The target is a type II toxin-antitoxin system VapC family toxin from Bacteroidota.

Target sequence: MSGNKLLVDTNILIYFLKGESTVVEFLKDKEIFISFITELELLVFPTNNISEETLIKSLIANCRIIQYNEEIKKLTIEIRRNTKVKLPDSIVAATSIFLSIPLVSADKGFSRLKLGNTLIMDLG

Starting nanobody binder, numbered sequentially along its chain: QVQLQESGGGLVQAGGSLRLSCAGSGRTFSLLQMAWFRQAPGKEREFVSSIFWDDGNTVYRDSVKGRFTIARDNAANAVYLQMNSLKPEDTAVYYCAAIDEETWERYWGQGTQVTVSS

Here is the predicted structure of the unmutated complex.
Amino acid sequence: MSGNKLLVDTNILIYFLKGESTVVEFLKDKEIFISFITELELLVFPTNNISEETLIKSLIANCRIIQYNEEIKKLTIEIRRNTKVKLPDSIVAATSIFLSIPLVSADKGFSRLKLGNTLIMDLG
Amino acid sequence: QVQLQESGGGLVQAGGSLRLSCAGSGRTFSLLQMAWFRQAPGKEREFVSSIFWDDGNTVYRDSVKGRFTIARDNAANAVYLQMNSLKPEDTAVYYCAAIDEETWERYWGQGTQVTVSS
Repeated sequence: MSGNKLLVDTNILIYFLKGESTVVEFLKDKEIFISFITELELLVFPTNNISEETLIKSLIANCRIIQYNEEIKKLTIEIRRNTKVKLPDSIVAATSIFLSIPLVSADKGFSRLKLGNTLIMDLG
Repeated sequence: QVQLQESGGGLVQAGGSLRLSCAGSGRTFSLLQMAWFRQAPGKEREFVSSIFWDDGNTVYRDSVKGRFTIARDNAANAVYLQMNSLKPEDTAVYYCAAIDEETWERYWGQGTQVTVSS
């Protein structure tokens, strides 16, 4: 039986890869969704070796990646017009709205958006 | 192609209740989620509630939490919205929607009118 469904941003997944215990435990047994923008940001993230690259690709393979669609586009435009949120973050927020699932982030800027349920993690 | 059919709308006095139904056809498609949206005259369409098809996880708009309940019937490919303690501000056309799990496309029903009189 699957539990909670979450959309996570890039920084949360980087903390996960680094083994941050709060993030690892919180994401345990969750179905993880990411925007295609998050996939791109992970794939261009600088790594020190092939082992880290392999971990990133494995992480991505365990996520459900939400592609561009017309509804996400319309939502992104609305967010960008009505807030100061930058375009990549607007796409992430729009994807959360489209799916009607919580967005998990460490960026308190997301809490100003009317996403219904944004989970801000305080990671120091 | 998903076909969605809403029913159960009507006129009700404030404080009353209505139960909306929506059935989808297309047993060969995979549902990610079904949801209810509403649109009042002169306003944009807004989210009301959703339910994920695989595990029954639900989400509600804050203003309806505690008054509305979404439920699913997997065998009928149907979703229901029980609306209690209705207020005049709930007056709107209510739309059923579904997201196809394979294409991520959202499909819309034709809508059913709910009118709450004071």

All structures here are computed, and their effects on binding are estimates untested by experiment.

## Round 1: S50G and D55G

Are S50G and D55G in the binder bad news for binding?

Prediction: Yes, very bad news. In the starting design, our first template, D55 in CDR2 forms a salt bridge with target K5, while S50 grazes target S100. Glycine removes both side chains and loosens the backbone, and the variant has no reliable pose. Lost charge pairing or added flexibility could be responsible.

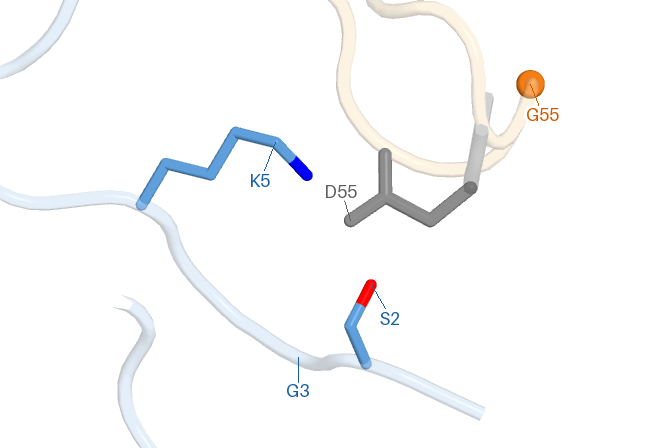
D55G overlaid on the template's pose, with the old side chain gray, the new residue orange and target S2, G3 and K5 blue. The close-ups each come from a single predicted structure, whose polar contacts are dashed; the text goes by what most predictions agree on, which may be fewer bonds.

## Round 2: S50A and F52H

Gain, loss or no change from S50A with F52H?

Prediction: A large loss. Binder F52 rests against target K5 and I101, whose hydrocarbon portions suit a phenyl ring. Histidine is smaller and more polar, while alanine removes the binder's hydroxyl near target S100. Either could explain why no convincing complex emerges.

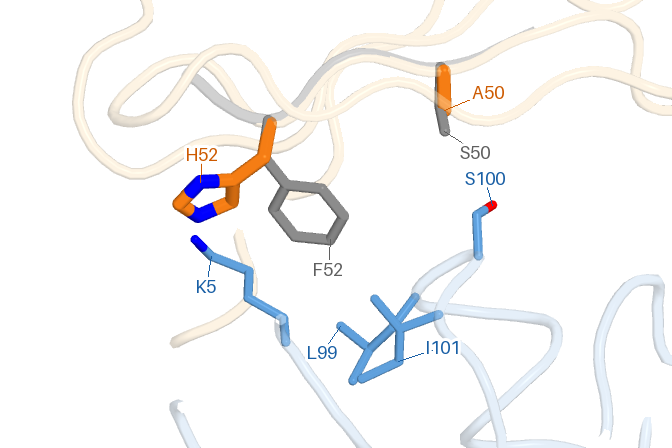
F52H and S50A overlaid on the template's pose, beside target K5, L99, S100 and I101.

## Round 3: Q33M and R106L

Should I prioritize Q33M with R106L when choosing binders to make?

Prediction: No, expected binding falls sharply. Binder Q33 hydrogen-bonds to the backbone of target L99. R106, in CDR3, forms a salt bridge with target E71 and a hydrogen bond to the target's F98 backbone. Neither nonpolar substitute can supply those bonds, which may be why the variant's placement is uncertain.

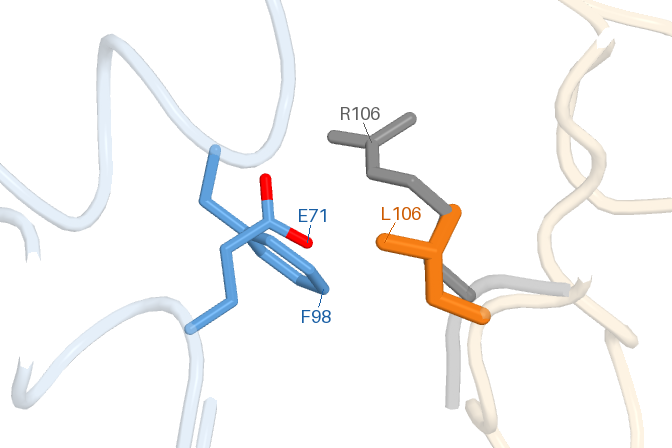
R106L overlaid on the template's pose, near target E71 and F98.

## Round 4: F52S and E101Y

Does the F52S, E101Y variant bind less or more avidly than the template?

Prediction: Far less avidly, as modelled. Serine gives up the ring that lies against target K5 and I101, and tyrosine lacks the charge that pairs binder E101 with target R64. No dependable pose remains, and the two effects cannot be separated.

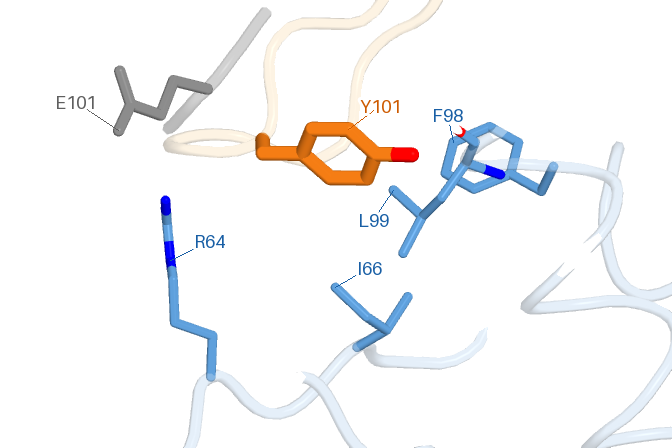
E101Y overlaid on the template's pose, with target R64, I66, F98 and L99.

## Round 5: D55E and V59P

How would you characterise the impact of D55E and V59P on the bound state?

Prediction: The computed bound state is strongly destabilised, with no clear arrangement left. Glutamate keeps the charge that pairs with target K5, but its extra length may misplace it. Proline replaces a valine that brushes target S100 and could distort the binder's backbone.

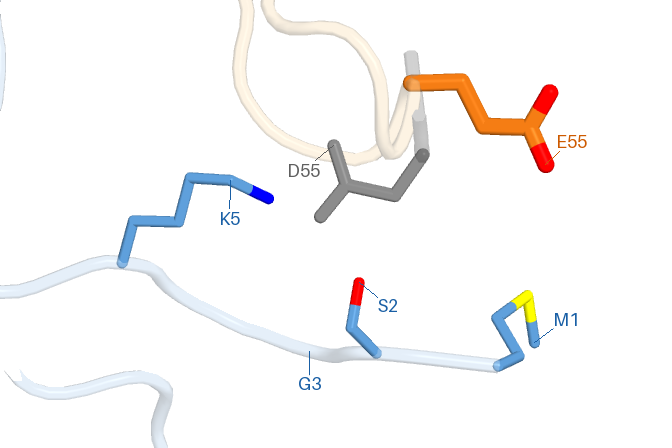
D55E overlaid on the template's pose, beside target M1, S2, G3 and K5.

## Round 6: W104H and E105Q

Is W104H with E105Q deleterious to binding?

Prediction: No, it is expected to be advantageous, and this variant becomes the template. Binder W104 lies against target I66 and hydrogen-bonds through its backbone to target N69. H104 keeps these interactions, and also touches target Q67 and hydrogen-bonds to its backbone.

A compact, polar ring seems well suited to this stretch, where a hydrophobic side chain adjoins accessible backbone. Binder position 105 has no persistent contact before or after, so the contacts point to histidine, although the replacements are not tested separately.

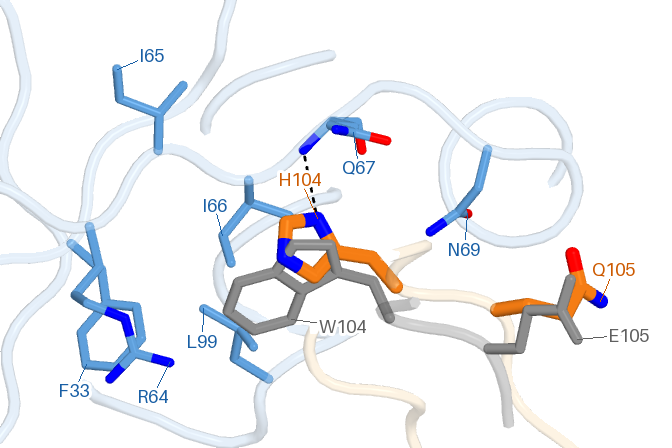
W104H and E105Q with target F33, R64, I65, I66, Q67, N69 and L99.

## Round 7: L32G and D55Q

May I ask whether L32G with D55Q is bad news for binding?

Prediction: Yes, the modelled loss is severe. Binder L32, in CDR1, lightly touches target F33, R64, I66 and L99. D55 pairs with target K5 but also sits near the like-charged target E31. Neutral glutamine should remove both attraction and repulsion, while glycine strips away the leucine's hydrophobic surface. The variant cannot be placed reliably.

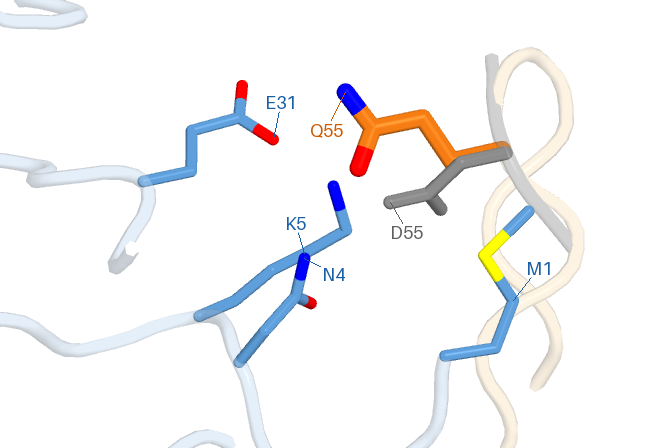
D55Q overlaid on the template's pose, near target M1, N4, K5 and E31.

## Round 8: D55V and E101D

Gain, loss or no change from D55V with E101D?

Prediction: A large loss. Valine cannot maintain the salt bridge to target K5. Aspartate keeps the negative charge facing target R64, though with a shorter reach. Valine is the more drastic chemical change, but without a trustworthy pose, this round alone cannot assign the cause.

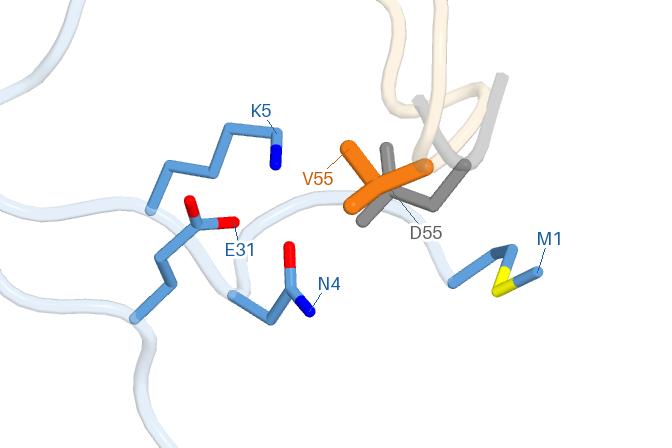
D55V overlaid on the template's pose, with target M1, N4, K5 and E31.

## Round 9: L32W and F52T

Should I prioritize a binder carrying L32W and F52T?

Prediction: No, computed binding drops steeply. Tryptophan adds considerable bulk where leucine only skims target F33 and its neighbours, while threonine offers target K5 and I101 much less surface than phenylalanine. Crowding or lost packing could explain the poorly defined complex.

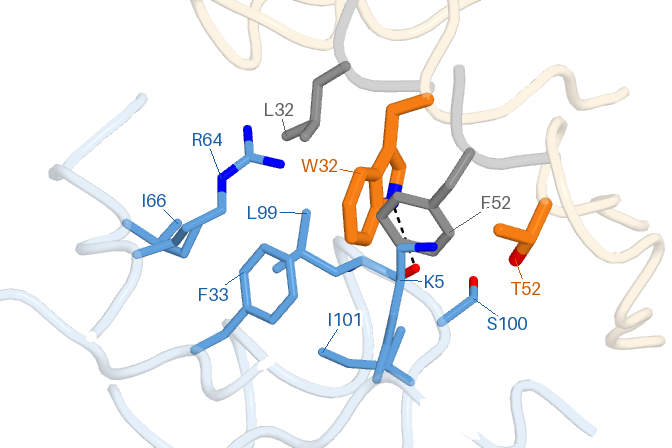
L32W and F52T with target K5, F33, R64, I66, L99, S100 and I101.

## Round 10: D55L and R106M

Does the D55L, R106M variant bind less or more avidly than the template?

Prediction: Much less avidly in the model. Leucine and methionine roughly preserve side-chain shape but remove the charges that pair with target K5 and E71, respectively. No credible pose results, suggesting that shape alone is insufficient at one or both sites.

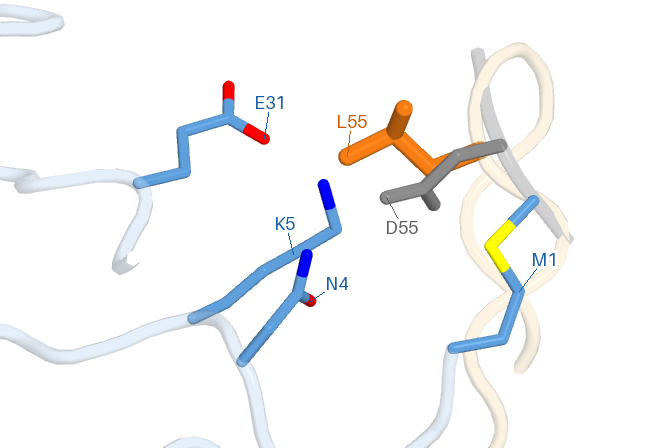
D55L overlaid on the template's pose, beside target M1, N4, K5 and E31.

## Round 11: T58P and R106V

What do T58P and R106V do to the bound state?

Prediction: The modelled complex is greatly destabilised, and its geometry becomes uncertain. Valine lacks the reach, charge and hydrogen-bond donors that arginine brings to target E71 and F98. Binder T58 has no lasting target contact, but proline there might disturb CDR2.

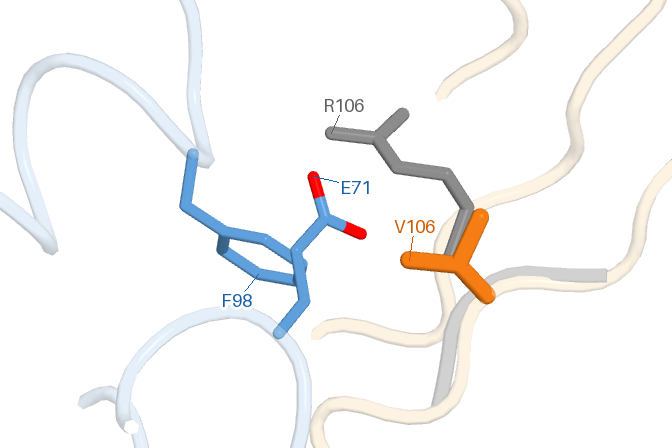
R106V overlaid on the template's pose, near target E71 and F98.

## Round 12: F52L and T103L

Is F52L with T103L deleterious to binding?

Prediction: Yes, it is expected to be highly deleterious. Leucine at 52 remains hydrophobic but loses the flat aromatic face presented to target K5 and I101, and no settled pose appears. Binder T103 makes no consistent contact, so losing the ring is the likelier cause, though an effect on CDR3 shape is possible.

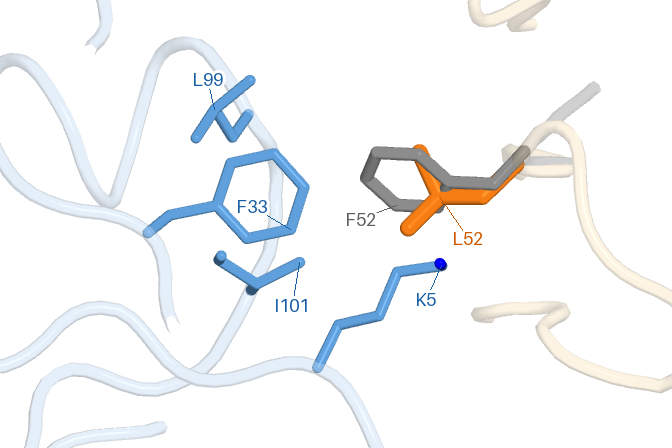
F52L overlaid on the template's pose, with target K5, F33, L99 and I101.

## Round 13: L32D and E101P

Would L32D with E101P be bad news for binding?

Prediction: Yes, very bad news. Aspartate puts a charge where leucine brushes the largely hydrophobic patch around target F33, I66 and L99. Proline removes the acid paired with target R64 and constrains CDR3. Either might account for the lack of a well-defined complex.

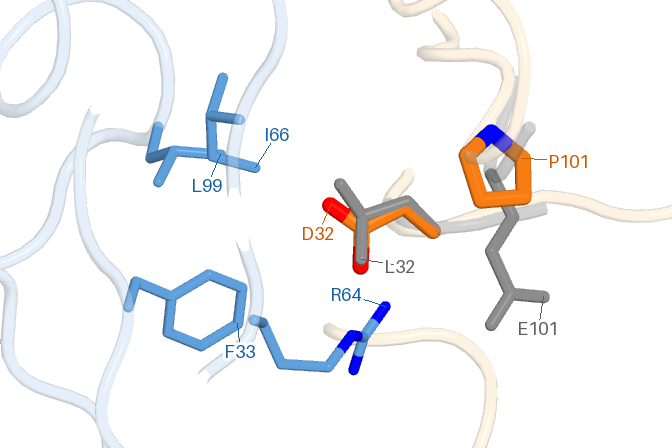
L32D and E101P overlaid on the template's pose, beside target F33, R64, I66 and L99.

## Round 14: E102D and R106H

Gain, loss or no change from E102D with R106H?

Prediction: A large loss. Histidine is shorter than arginine and mostly neutral, so it probably cannot both pair with target E71 and reach the target's F98 backbone. Binder E102 has no regular target partner, but with the variant's placement unresolved, an indirect effect remains possible.

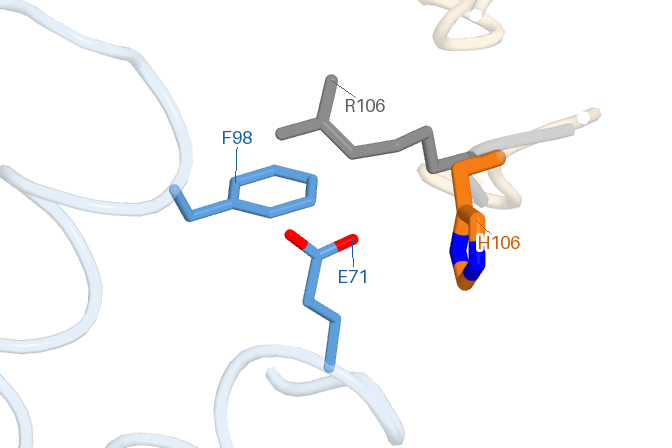
R106H overlaid on the template's pose, with target E71 and F98.

## Round 15: D55A and V59I

Should D55A with V59I be a priority to make?

Prediction: No, estimated binding falls a long way. Isoleucine modestly enlarges a side chain that only grazes target S100, whereas alanine removes the acid that engages target K5. The missing salt bridge is a plausible reason that no reliable pose emerges, though it is not isolated.

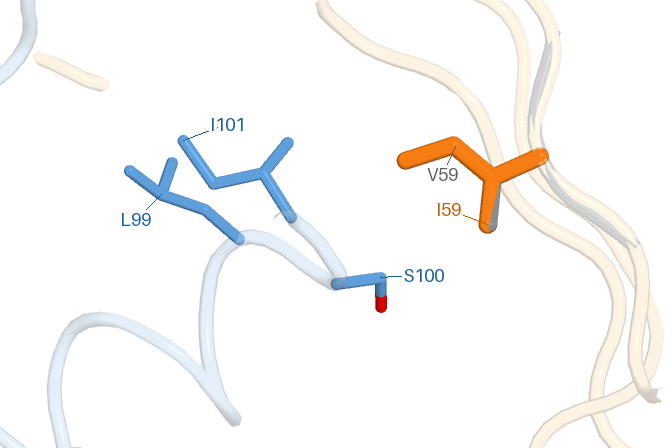
V59I overlaid on the template's pose, near target L99, S100 and I101.

## Round 16: N57E and E101D

Does the N57E, E101D variant bind less or more avidly than the template?

Prediction: More avidly, as computed, and it becomes the new template. Binder N57 hydrogen-bonds to target N4 and leans on target K5. E57 lies along target G3, N4 and K5 and hydrogen-bonds to the backbone of N4 and K5. Its longer reach and carboxylate plausibly suit the backbone NH groups there.

Binder D101 retains the salt bridge to target R64. Neither replacement can take sole credit, but the presence of E101D here suggests that D55V is the main liability in round 8.

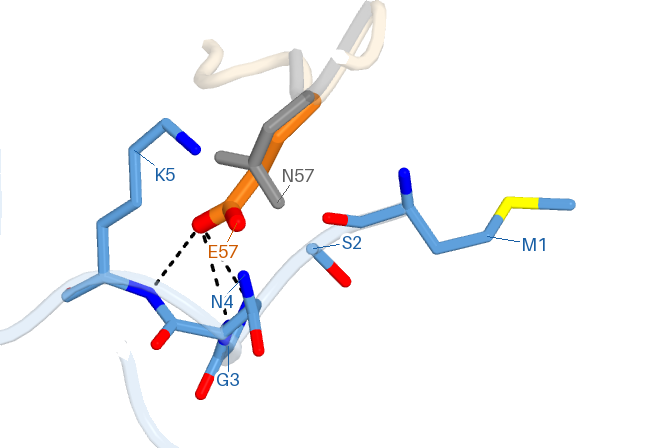
N57E with target M1, S2, G3, N4 and K5.

## Round 17: W53V and G56D

How do W53V and G56D affect the bound state?

Prediction: It is strongly destabilised in the model. Neither original binder residue touches the target consistently, and the variant has no dependable pose, so contacts do not explain the result. W53 or the flexible G56 may help CDR2 position its contacting residues.

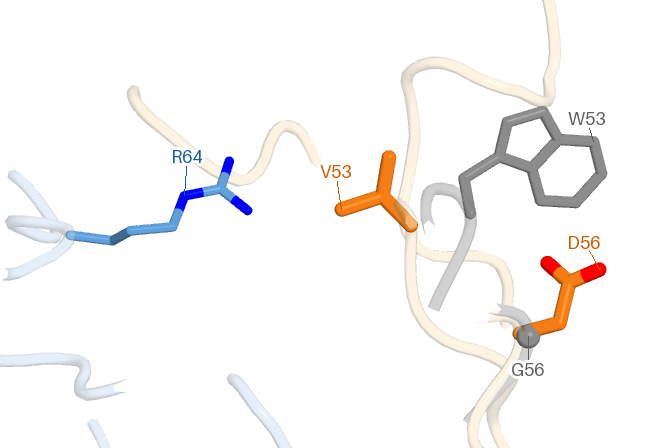
W53V and G56D overlaid on the template's pose, with target R64.

## What this target wants

The best design is the round 16 template, carrying N57E, E101D, W104H and E105Q. It is predicted to be far better than the start, with moderate confidence in its interface.

Final sequence: QVQLQESGGGLVQAGGSLRLSCAGSGRTFSLLQMAWFRQAPGKEREFVSSIFWDDGETVYRDSVKGRFTIARDNAANAVYLQMNSLKPEDTAVYYCAAIDDETHQRYWGQGTQVTVSS

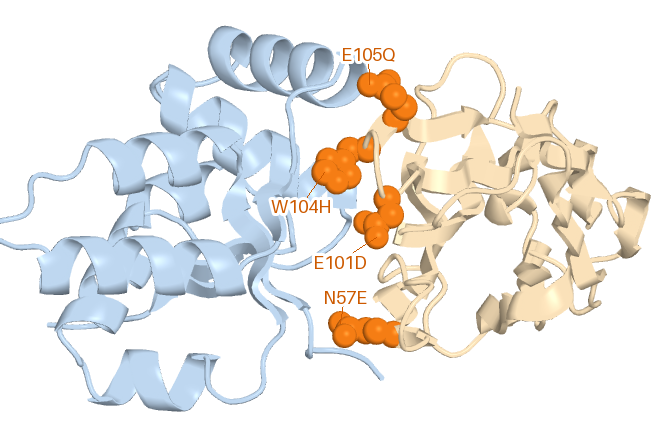
The whole final complex, with the target pale blue, the binder pale orange and side chains that differ from the start as orange spheres.

In CDR2, the predictions favor acidic D54 and D55 paired with target K5, aromatic F52 against target K5 and I101, and E57 along the target's N-terminal backbone. In CDR3, they favor an acid at 101 for target R64, a small hydrogen-bonding ring at 104 for target I66 and Q67, and arginine at 106 for target E71 and F98. Hydrophobic binder residues L32, F47 and I99 meet target F33, S100 and F98, respectively, while binder Q33 hydrogen-bonds to the target's L99 backbone.

The predictions disfavor every tested variant that replaces binder L32, F52, D55 or R106, introduces proline, or changes W53 and G56 together. Because the replacements come in pairs, these warnings are firmest at 52, 55 and 106, where losses recur with the widest range of partners. Overall, the models favor preserving the salt bridges and the F52 ring while adding hydrogen bonds to accessible target backbone.